Reading a minibinder against the RusA family endonuclease from Cryobacterium fucosi, one substitution at a time

The surface this 89-residue minibinder covers is the face of a β-sheet on the target, a RusA family crossover junction endodeoxyribonuclease. Neighbouring strands offer a mix of greasy side chains, an exposed tryptophan and several arginines, and a glycine-containing loop with a lysine sits at one edge. The binder answers with a long loop that lies along the strands, followed by its last helix. Nobody has tested any of this at the bench: the structures and the outcomes below all come from computation.

Target: MREVQSAGQVIPNSPPVEGVTVVLWDHVFTVFVPGEPGPQGSKIGFSKIGTTKVQMVEASKKVKPWRLAIVATCTGLVNAPIDDPVRIRRLYLFDRPKTVTREFPIGNEGDIDKLDRATFDGLVMAGVLRDDRLVVAGSHMKRYVTAGQKPGAWLRIEILPF
Starting binder: MNEEKKEKIIELIDEQVEELEEKKEETEDESKKKLYQNMIEAAEDPQFRETGSGNIIVFKTNDDESFEEDMLEEGKVFFKLIDKIKEVQ

Computed backbone of the complex, before any changes:
Amino acid sequence: MREVQSAGQVIPNSPPVEGVTVVLWDHVFTVFVPGEPGPQGSKIGFSKIGTTKVQMVEASKKVKPWRLAIVATCTGLVNAPIDDPVRIRRLYLFDRPKTVTREFPIGNEGDIDKLDRATFDGLVMAGVLRDDRLVVAGSHMKRYVTAGQKPGAWLRIEILPF
Amino acid sequence: MNEEKKEKIIELIDEQVEELEEKKEETEDESKKKLYQNMIEAAEDPQFRETGSGNIIVFKTNDDESFEEDMLEEGKVFFKLIDKIKEVQ
């Protein structure tokens, strides 16, 4: 096992864009991705009149912009895609609709496992992770924003020793 | 961005760092102290101070089971700072 080489450090290539604070980090970092989290992998089936074929399409139009938000935020945060097992903690924050008084976003915000699917795919697309199978542990929560918060996701990404 | 605006942004960042230092001194929770210190280090990063970032926040956090609650409570500090910086720009 190559623990020294793979357990090591995530060192950013360069400061990517205006407004990015970059701190040299060893095995873990936290980042905020602004936007509206969108669920991936939810398919809906439909049949046209006169056929028996069922076509499957992506149910949410929010998933592509969400993955692109992750790419925009996270491209360049690491020198090369992480190829070690990782723990990822996710806090998804949603704008509260004006008529909604409940504490948790259980409406059209999406199932939390499908939010994870979109988020991990976005991290692969951004070059942060080699492959989403590397995510072996973590936690997740979805909440409405309160005063002073912005919609998006706080992500804590930690390289695990192996 | 002109030098006058850069100096105002640095002042806002310094004020936020002072607030984080006070939170760090006031808490008895060692995990919170370490979180505040990491946030201070992110805000004091020379590249952040030069650019006046409003969009992306990157910092090191502890190996902490309370991540979600910590970000709900403390992560908004950076959003408040970012909003103030946008008003200067």

In the starting design, binder loop residues 56 to 63 ran past target residues H27 to F32, with F59 pairing backbone to backbone with T30. Binder helix residues F67, M71, L72 and F79 covered R89, L91, R143 and W154, while D83 formed a salt bridge with K150. This was the first current lead.

The first step was I56V/T61S/D63P, all in the binder's loop. I56 sat against T73, T61 hydrogen-bonded to T30 and R156, and D63 made salt bridges with R87 and R156 while lying close to the like-charged E158. The combination was predicted to destabilize the complex strongly, so the lead did not change. The model could no longer place the binder with confidence, which leaves no new contacts to read. Losing the negative charge of D63 beside two arginines may have contributed, but three changes came together.

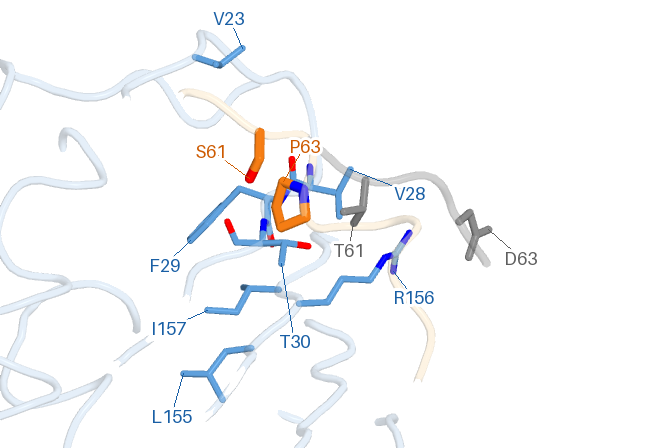
T61S and D63P near target residues T30 and R156, with the old side chains in gray, the new ones in orange, the target in blue, and the variant laid onto the earlier design's pose. Throughout, dashed lines are the polar contacts of just the one model drawn; the text counts only contacts that most of the models share.

Next came I57M/F67H/D83N. I57, in the loop, made only slight contact with T30, V31 and F32. F67, at the start of the helix, covered T30, R89, W154 and R156, and D83, further along it, held K150 by a salt bridge. This triple substitution was expected to hurt badly, and the starting design stayed in the lead. Again no reliable placement emerged. Asparagine cannot supply the charge that D83 offered K150, though the share of each change is unknown.

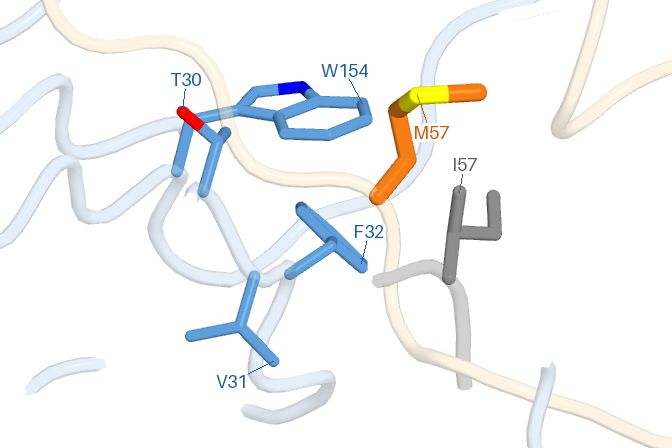
I57M beside target residues T30, V31, F32 and W154, with the variant laid onto the earlier design's pose.

The following step was T61S/N62K. T61 had its hydrogen bonds to T30 and R156, and N62 reached R156 through a backbone hydrogen bond. The pair was predicted to be strongly destabilizing, and the lead was kept. The binder's position became uncertain. A lysine next to R156 puts two positive charges close together, a plausible cost, but this pair alone could not separate it from the serine change.

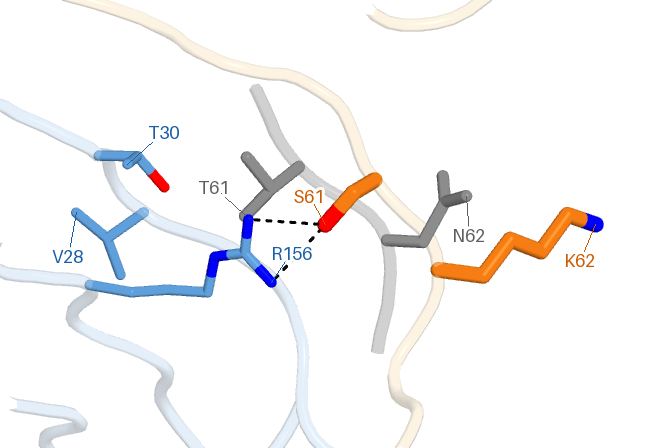
T61S and N62K near target residues V28, T30 and R156.

K76T was then tried alone. K76 lies on the helix, where it rested against G148 in the target's edge loop. The model expected this single substitution to hurt the complex severely, so the lead stood. No trustworthy new contacts came with it. Threonine is shorter and uncharged, so it may not cover the glycine loop as lysine did, although one contact seems a thin explanation for so large an effect.

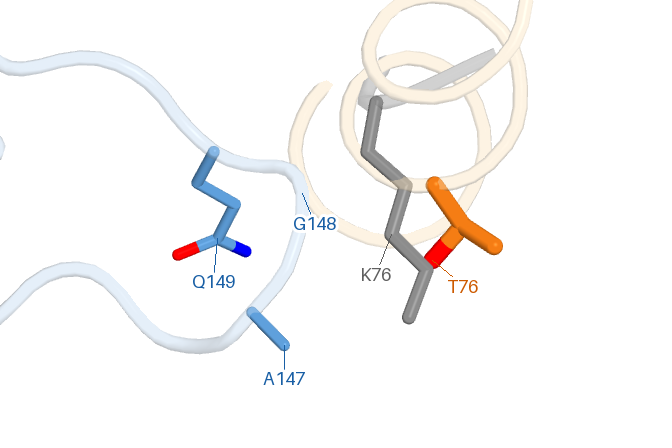
K76T at the target loop residues A147, G148 and Q149, with the variant laid onto the earlier design's pose.

F79N was the next single substitution. F79, also on the helix, filled a spot among F32, Q149, K150 and W154. Asparagine here was predicted to destabilize the complex by a large margin, and the lead remained. The binder was no longer placed confidently. The likely reason is simple: a small polar side chain replaced a large aromatic one beside F32 and W154.

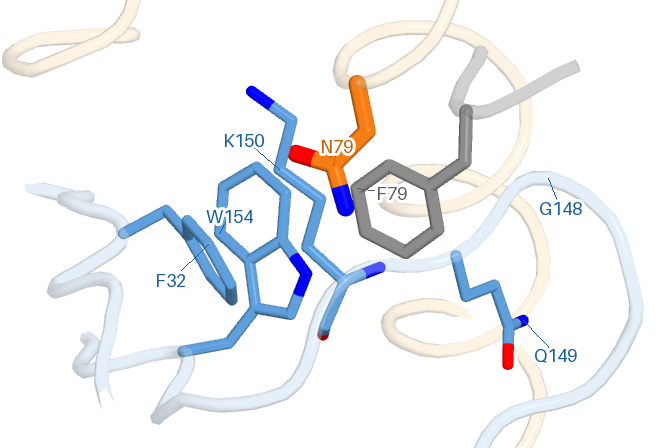
F79N near target residues F32, Q149, K150 and W154.

D63P came back by itself. In the current lead, still the starting design, D63 held its salt bridges to R87 and R156, with E158 nearby. On its own, the proline was predicted to be strongly destabilizing, and the lead was unchanged. No dependable pose resulted. Proline carries no charge, so the loss of both salt bridges is a reasonable inference.

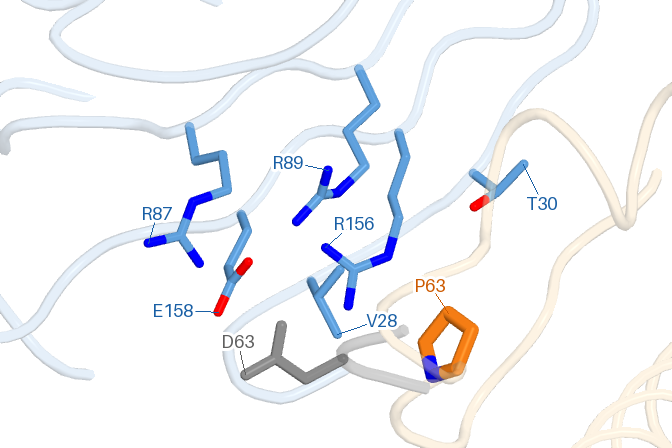
D63P near target residues R87, R156 and E158, with the variant laid onto the earlier design's pose.

The neighbouring position followed, with D64T. D64 made only slight contact with R89 and R156. Threonine was expected to hurt greatly, leaving the lead as it was. The placement was lost here too. Removing a negative charge near two arginines points in that direction, but contacts this weak do not really account for the size of the drop.

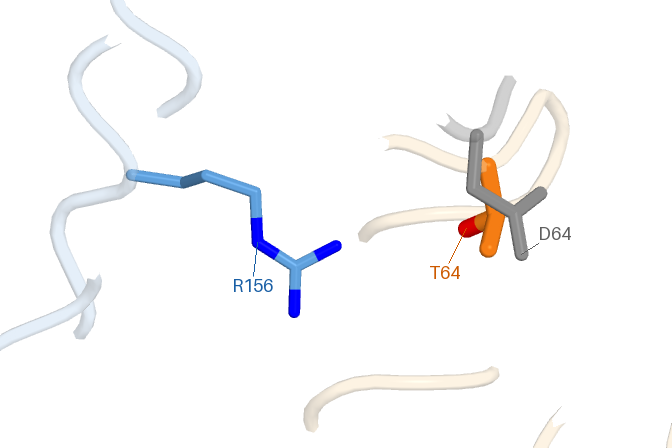
D64T near target residue R156.

N62K was tested alone. N62 offered its backbone hydrogen bond to R156. Lysine was predicted to destabilize the complex strongly, and the lead held. With no confident placement there was nothing new to inspect. Since lysine stood alone this time, repulsion between it and R156 becomes a more credible explanation.

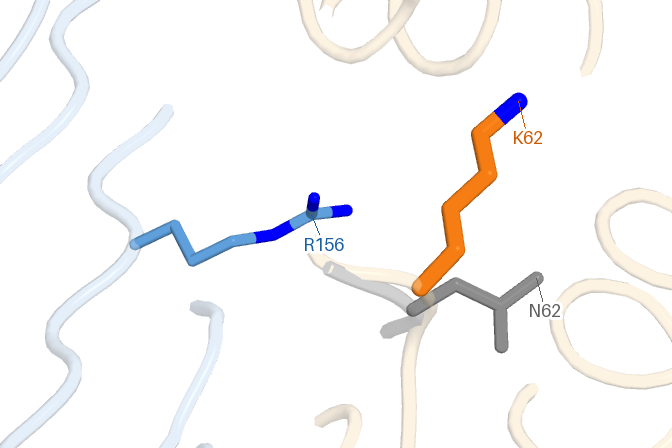
N62K near target residue R156.

S53A moved attention to a loop residue with no steady contact to the target. It was predicted to destabilize the complex, though less drastically than the earlier steps, and did not displace the lead. A53 made no steady contact either. The pose shifted: D64 moved onto R89, F67 reached R90 and E68 reached L91, while F67 left T30 and L72 left R143. The contacts do not say why the result was worse.

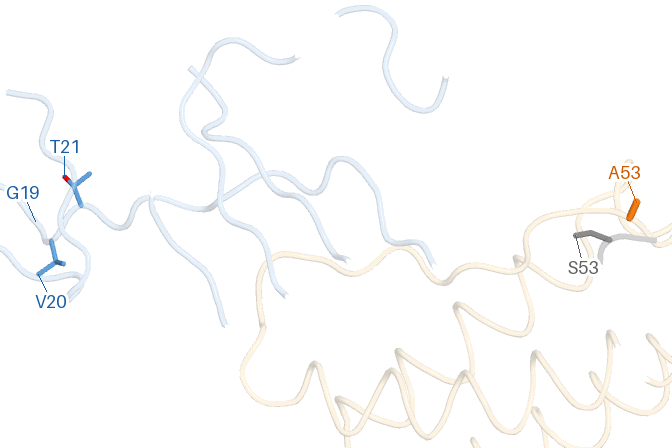
S53A near target residues G19, V20 and T21.

T51N/T61S/M71V combined two loop changes with one on the helix. T51 had no steady target contact, T61 hydrogen-bonded to T30 and R156, and M71 lay on W154. This combination was predicted to stabilize the complex and became the current lead. N51 still touched nothing steadily, S61 now sat against H27, and V71 kept W154. As the pose shifted, F59 gained a backbone hydrogen bond to H27, F67 reached R90 and E68 reached L91; F67 lost T30, and E68 lost S139 and M141. Valine is smaller but still greasy, which suits the tryptophan, yet the gain cannot be assigned to any one change.

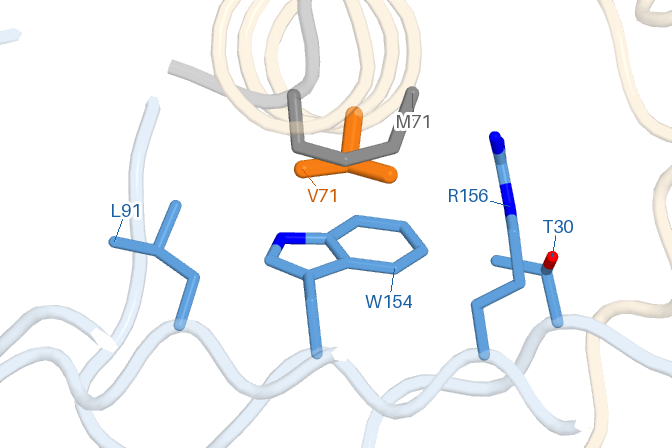
M71V near target residues L91 and W154.

I56V/D64T was built on that new lead. I56 now made slight contact with V31, T73 and L77. D64 had become much busier than before, with salt bridges to R87 and R89, a backbone hydrogen bond to R89, and E158 close by. The pair was expected to help, and it took over as the lead. V56 kept only a light touch on T73, and T64 kept the backbone hydrogen bond to R89. V58 gained L77, N62 gained H27 and F67 gained L91, while F59 lost its hydrogen bond to H27. Threonine gave up the salt bridges but also removed a negative charge from beside E158, which may have offset part of the loss.

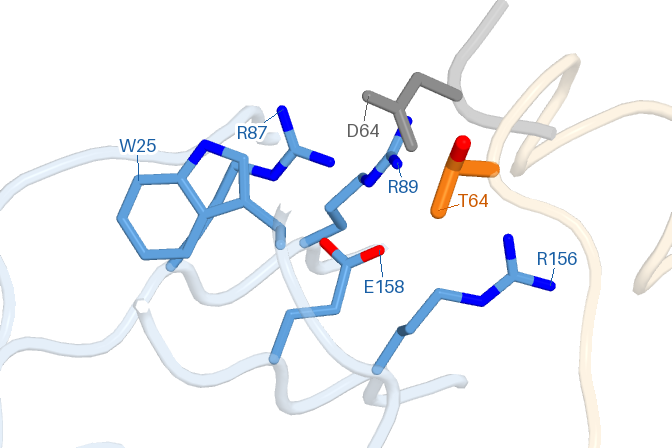
D64T near target residues R87, R89 and E158.

T64D/V71M put the starting residues back at two positions. T64 had its backbone hydrogen bond to R89, and V71 covered W154. The double substitution was predicted to be strongly destabilizing, so the lead stayed put. D64 made only slight contact with R89 and R156, while M71 still lay on W154. The pose shifted: I57 gained W154, V58 gained V31 and S61 hydrogen-bonded to T30, but K60 lost its backbone hydrogen bond to H27, and N62 lost H27 and R156. Those losses around the loop may matter more than position 71, whose contact survived.

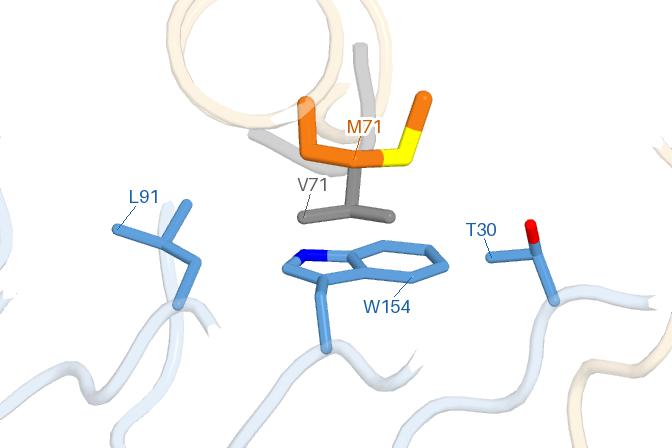
V71M near target residues T30, L91 and W154, with the old binder laid onto the new pose.

I57H/F67W came next. I57 lightly touched T30, V31 and F32, and F67 covered R89, R90, L91, W154 and R156. Together they were expected to hurt severely, and the lead was retained. H57 touched the same three residues, and W67 kept all its partners except R156. With the shifted pose, F59 left T30, K60 lost its backbone hydrogen bond to H27, and N62 left H27. The larger tryptophan may have fitted poorly, but the two changes were not separated.

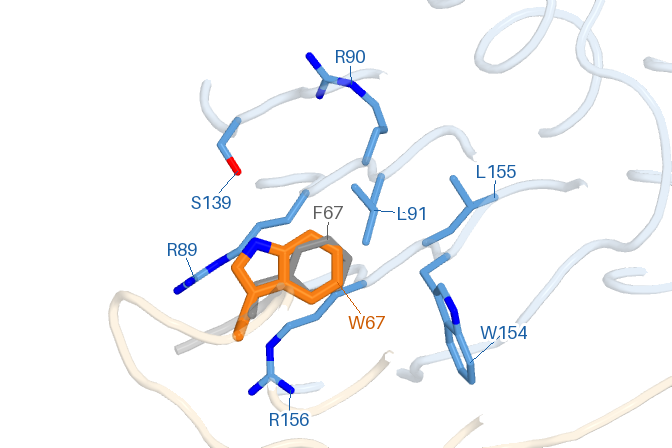
F67W near target residues R89, R90, L91, W154 and R156.

D63P was then tried on the current lead, where D63 only lightly touched R156 and no longer held salt bridges. In this setting the proline was predicted to stabilize the complex, and it became the new lead. P63 lay against both H27 and R156, S61 gained a backbone hydrogen bond to H27, and E68 regained M141, while N62 let go of H27 and R156. The contrast with the earlier attempt is instructive: here the aspartate had little charge pairing left to lose.

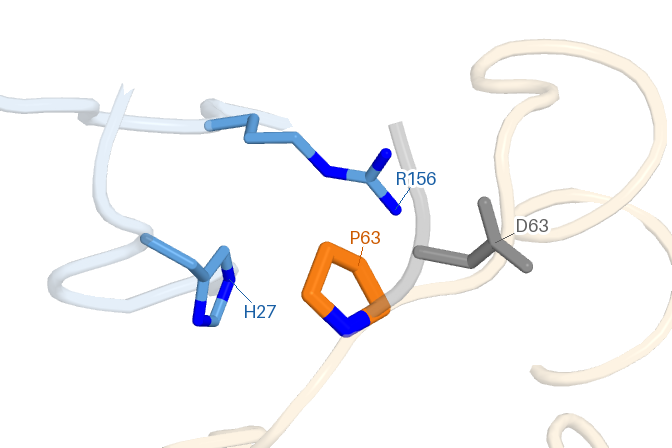
D63P near target residues H27 and R156.

I57A/V71K/L72F was made on that lead. I57 paired backbone to backbone with F32 and rested on W154, V71 also lay on W154, and L72 covered L91, L93 and Q149 with a backbone hydrogen bond to Q149. The triple was predicted to destabilize the complex strongly and was not carried forward. No confident placement remained. Alanine offers less greasy surface and lysine brings a charge to W154, either of which could hurt, but the effects cannot be told apart.

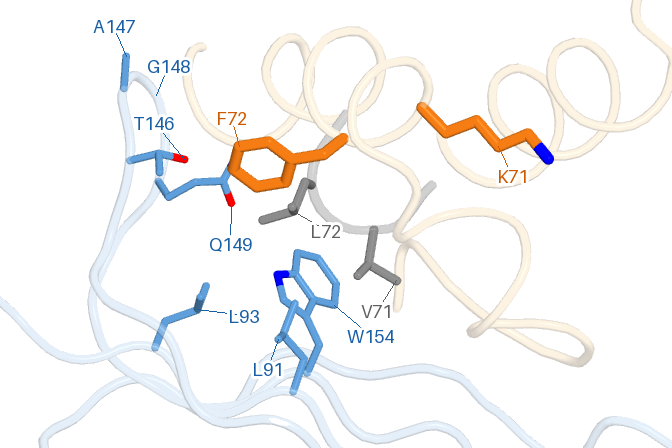
V71K and L72F near target residues L91, L93, Q149 and W154, with the variant laid onto the earlier design's pose.

The overall best was therefore the lead set by D63P on its second appearance. It carries T51N, I56V, T61S, D63P, D64T and M71V, and is predicted to be far better than the starting design.

Final binder: MNEEKKEKIIELIDEQVEELEEKKEETEDESKKKLYQNMIEAAEDPQFRENGSGNVIVFKSNPTESFEEDVLEEGKVFFKLIDKIKEVQ

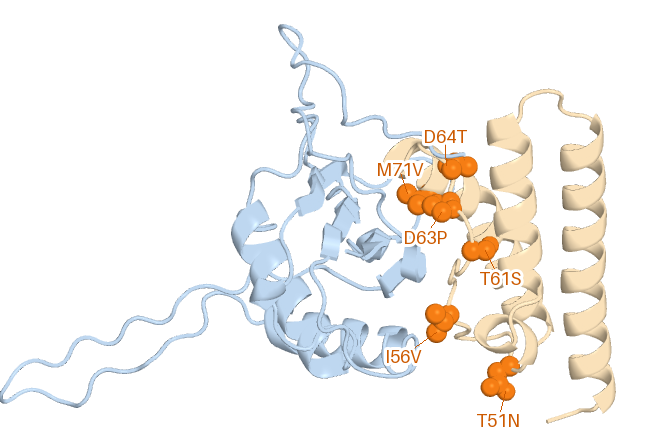
The whole final complex, with the target in pale blue, the binder in pale orange, and the side chains that differ from the start as orange spheres.

What does this target want from a binder? The predictions favor a greasy helix face: F67 over R89 to L91 and W154, V71 on W154, L72 on L91 and L93, and F79 between F32 and W154. Only F79 was tested alone there, and asparagine failed; the changes tried at 67 and 72 failed in company, so those lessons are softer. Position 71 seems to accept valine or methionine against W154, while lysine appeared only in a failed triple. At the glycine loop, keep K76, since threonine did badly alone, and keep D83 as a negative partner for K150, with the caution that its replacement was never isolated.

Along the loop, the backbone does much of the work, with I57 and F59 pairing with F32 and T30. Avoid lysine at 62, beside R156. Positions 63 and 64 depend on their surroundings: proline and threonine each failed alone on the starting design, yet proline helped later and threonine was part of a helpful pair. The broader lesson is to check what a residue is doing in the current pose before replacing it, and to retest a failed substitution once that pose has changed.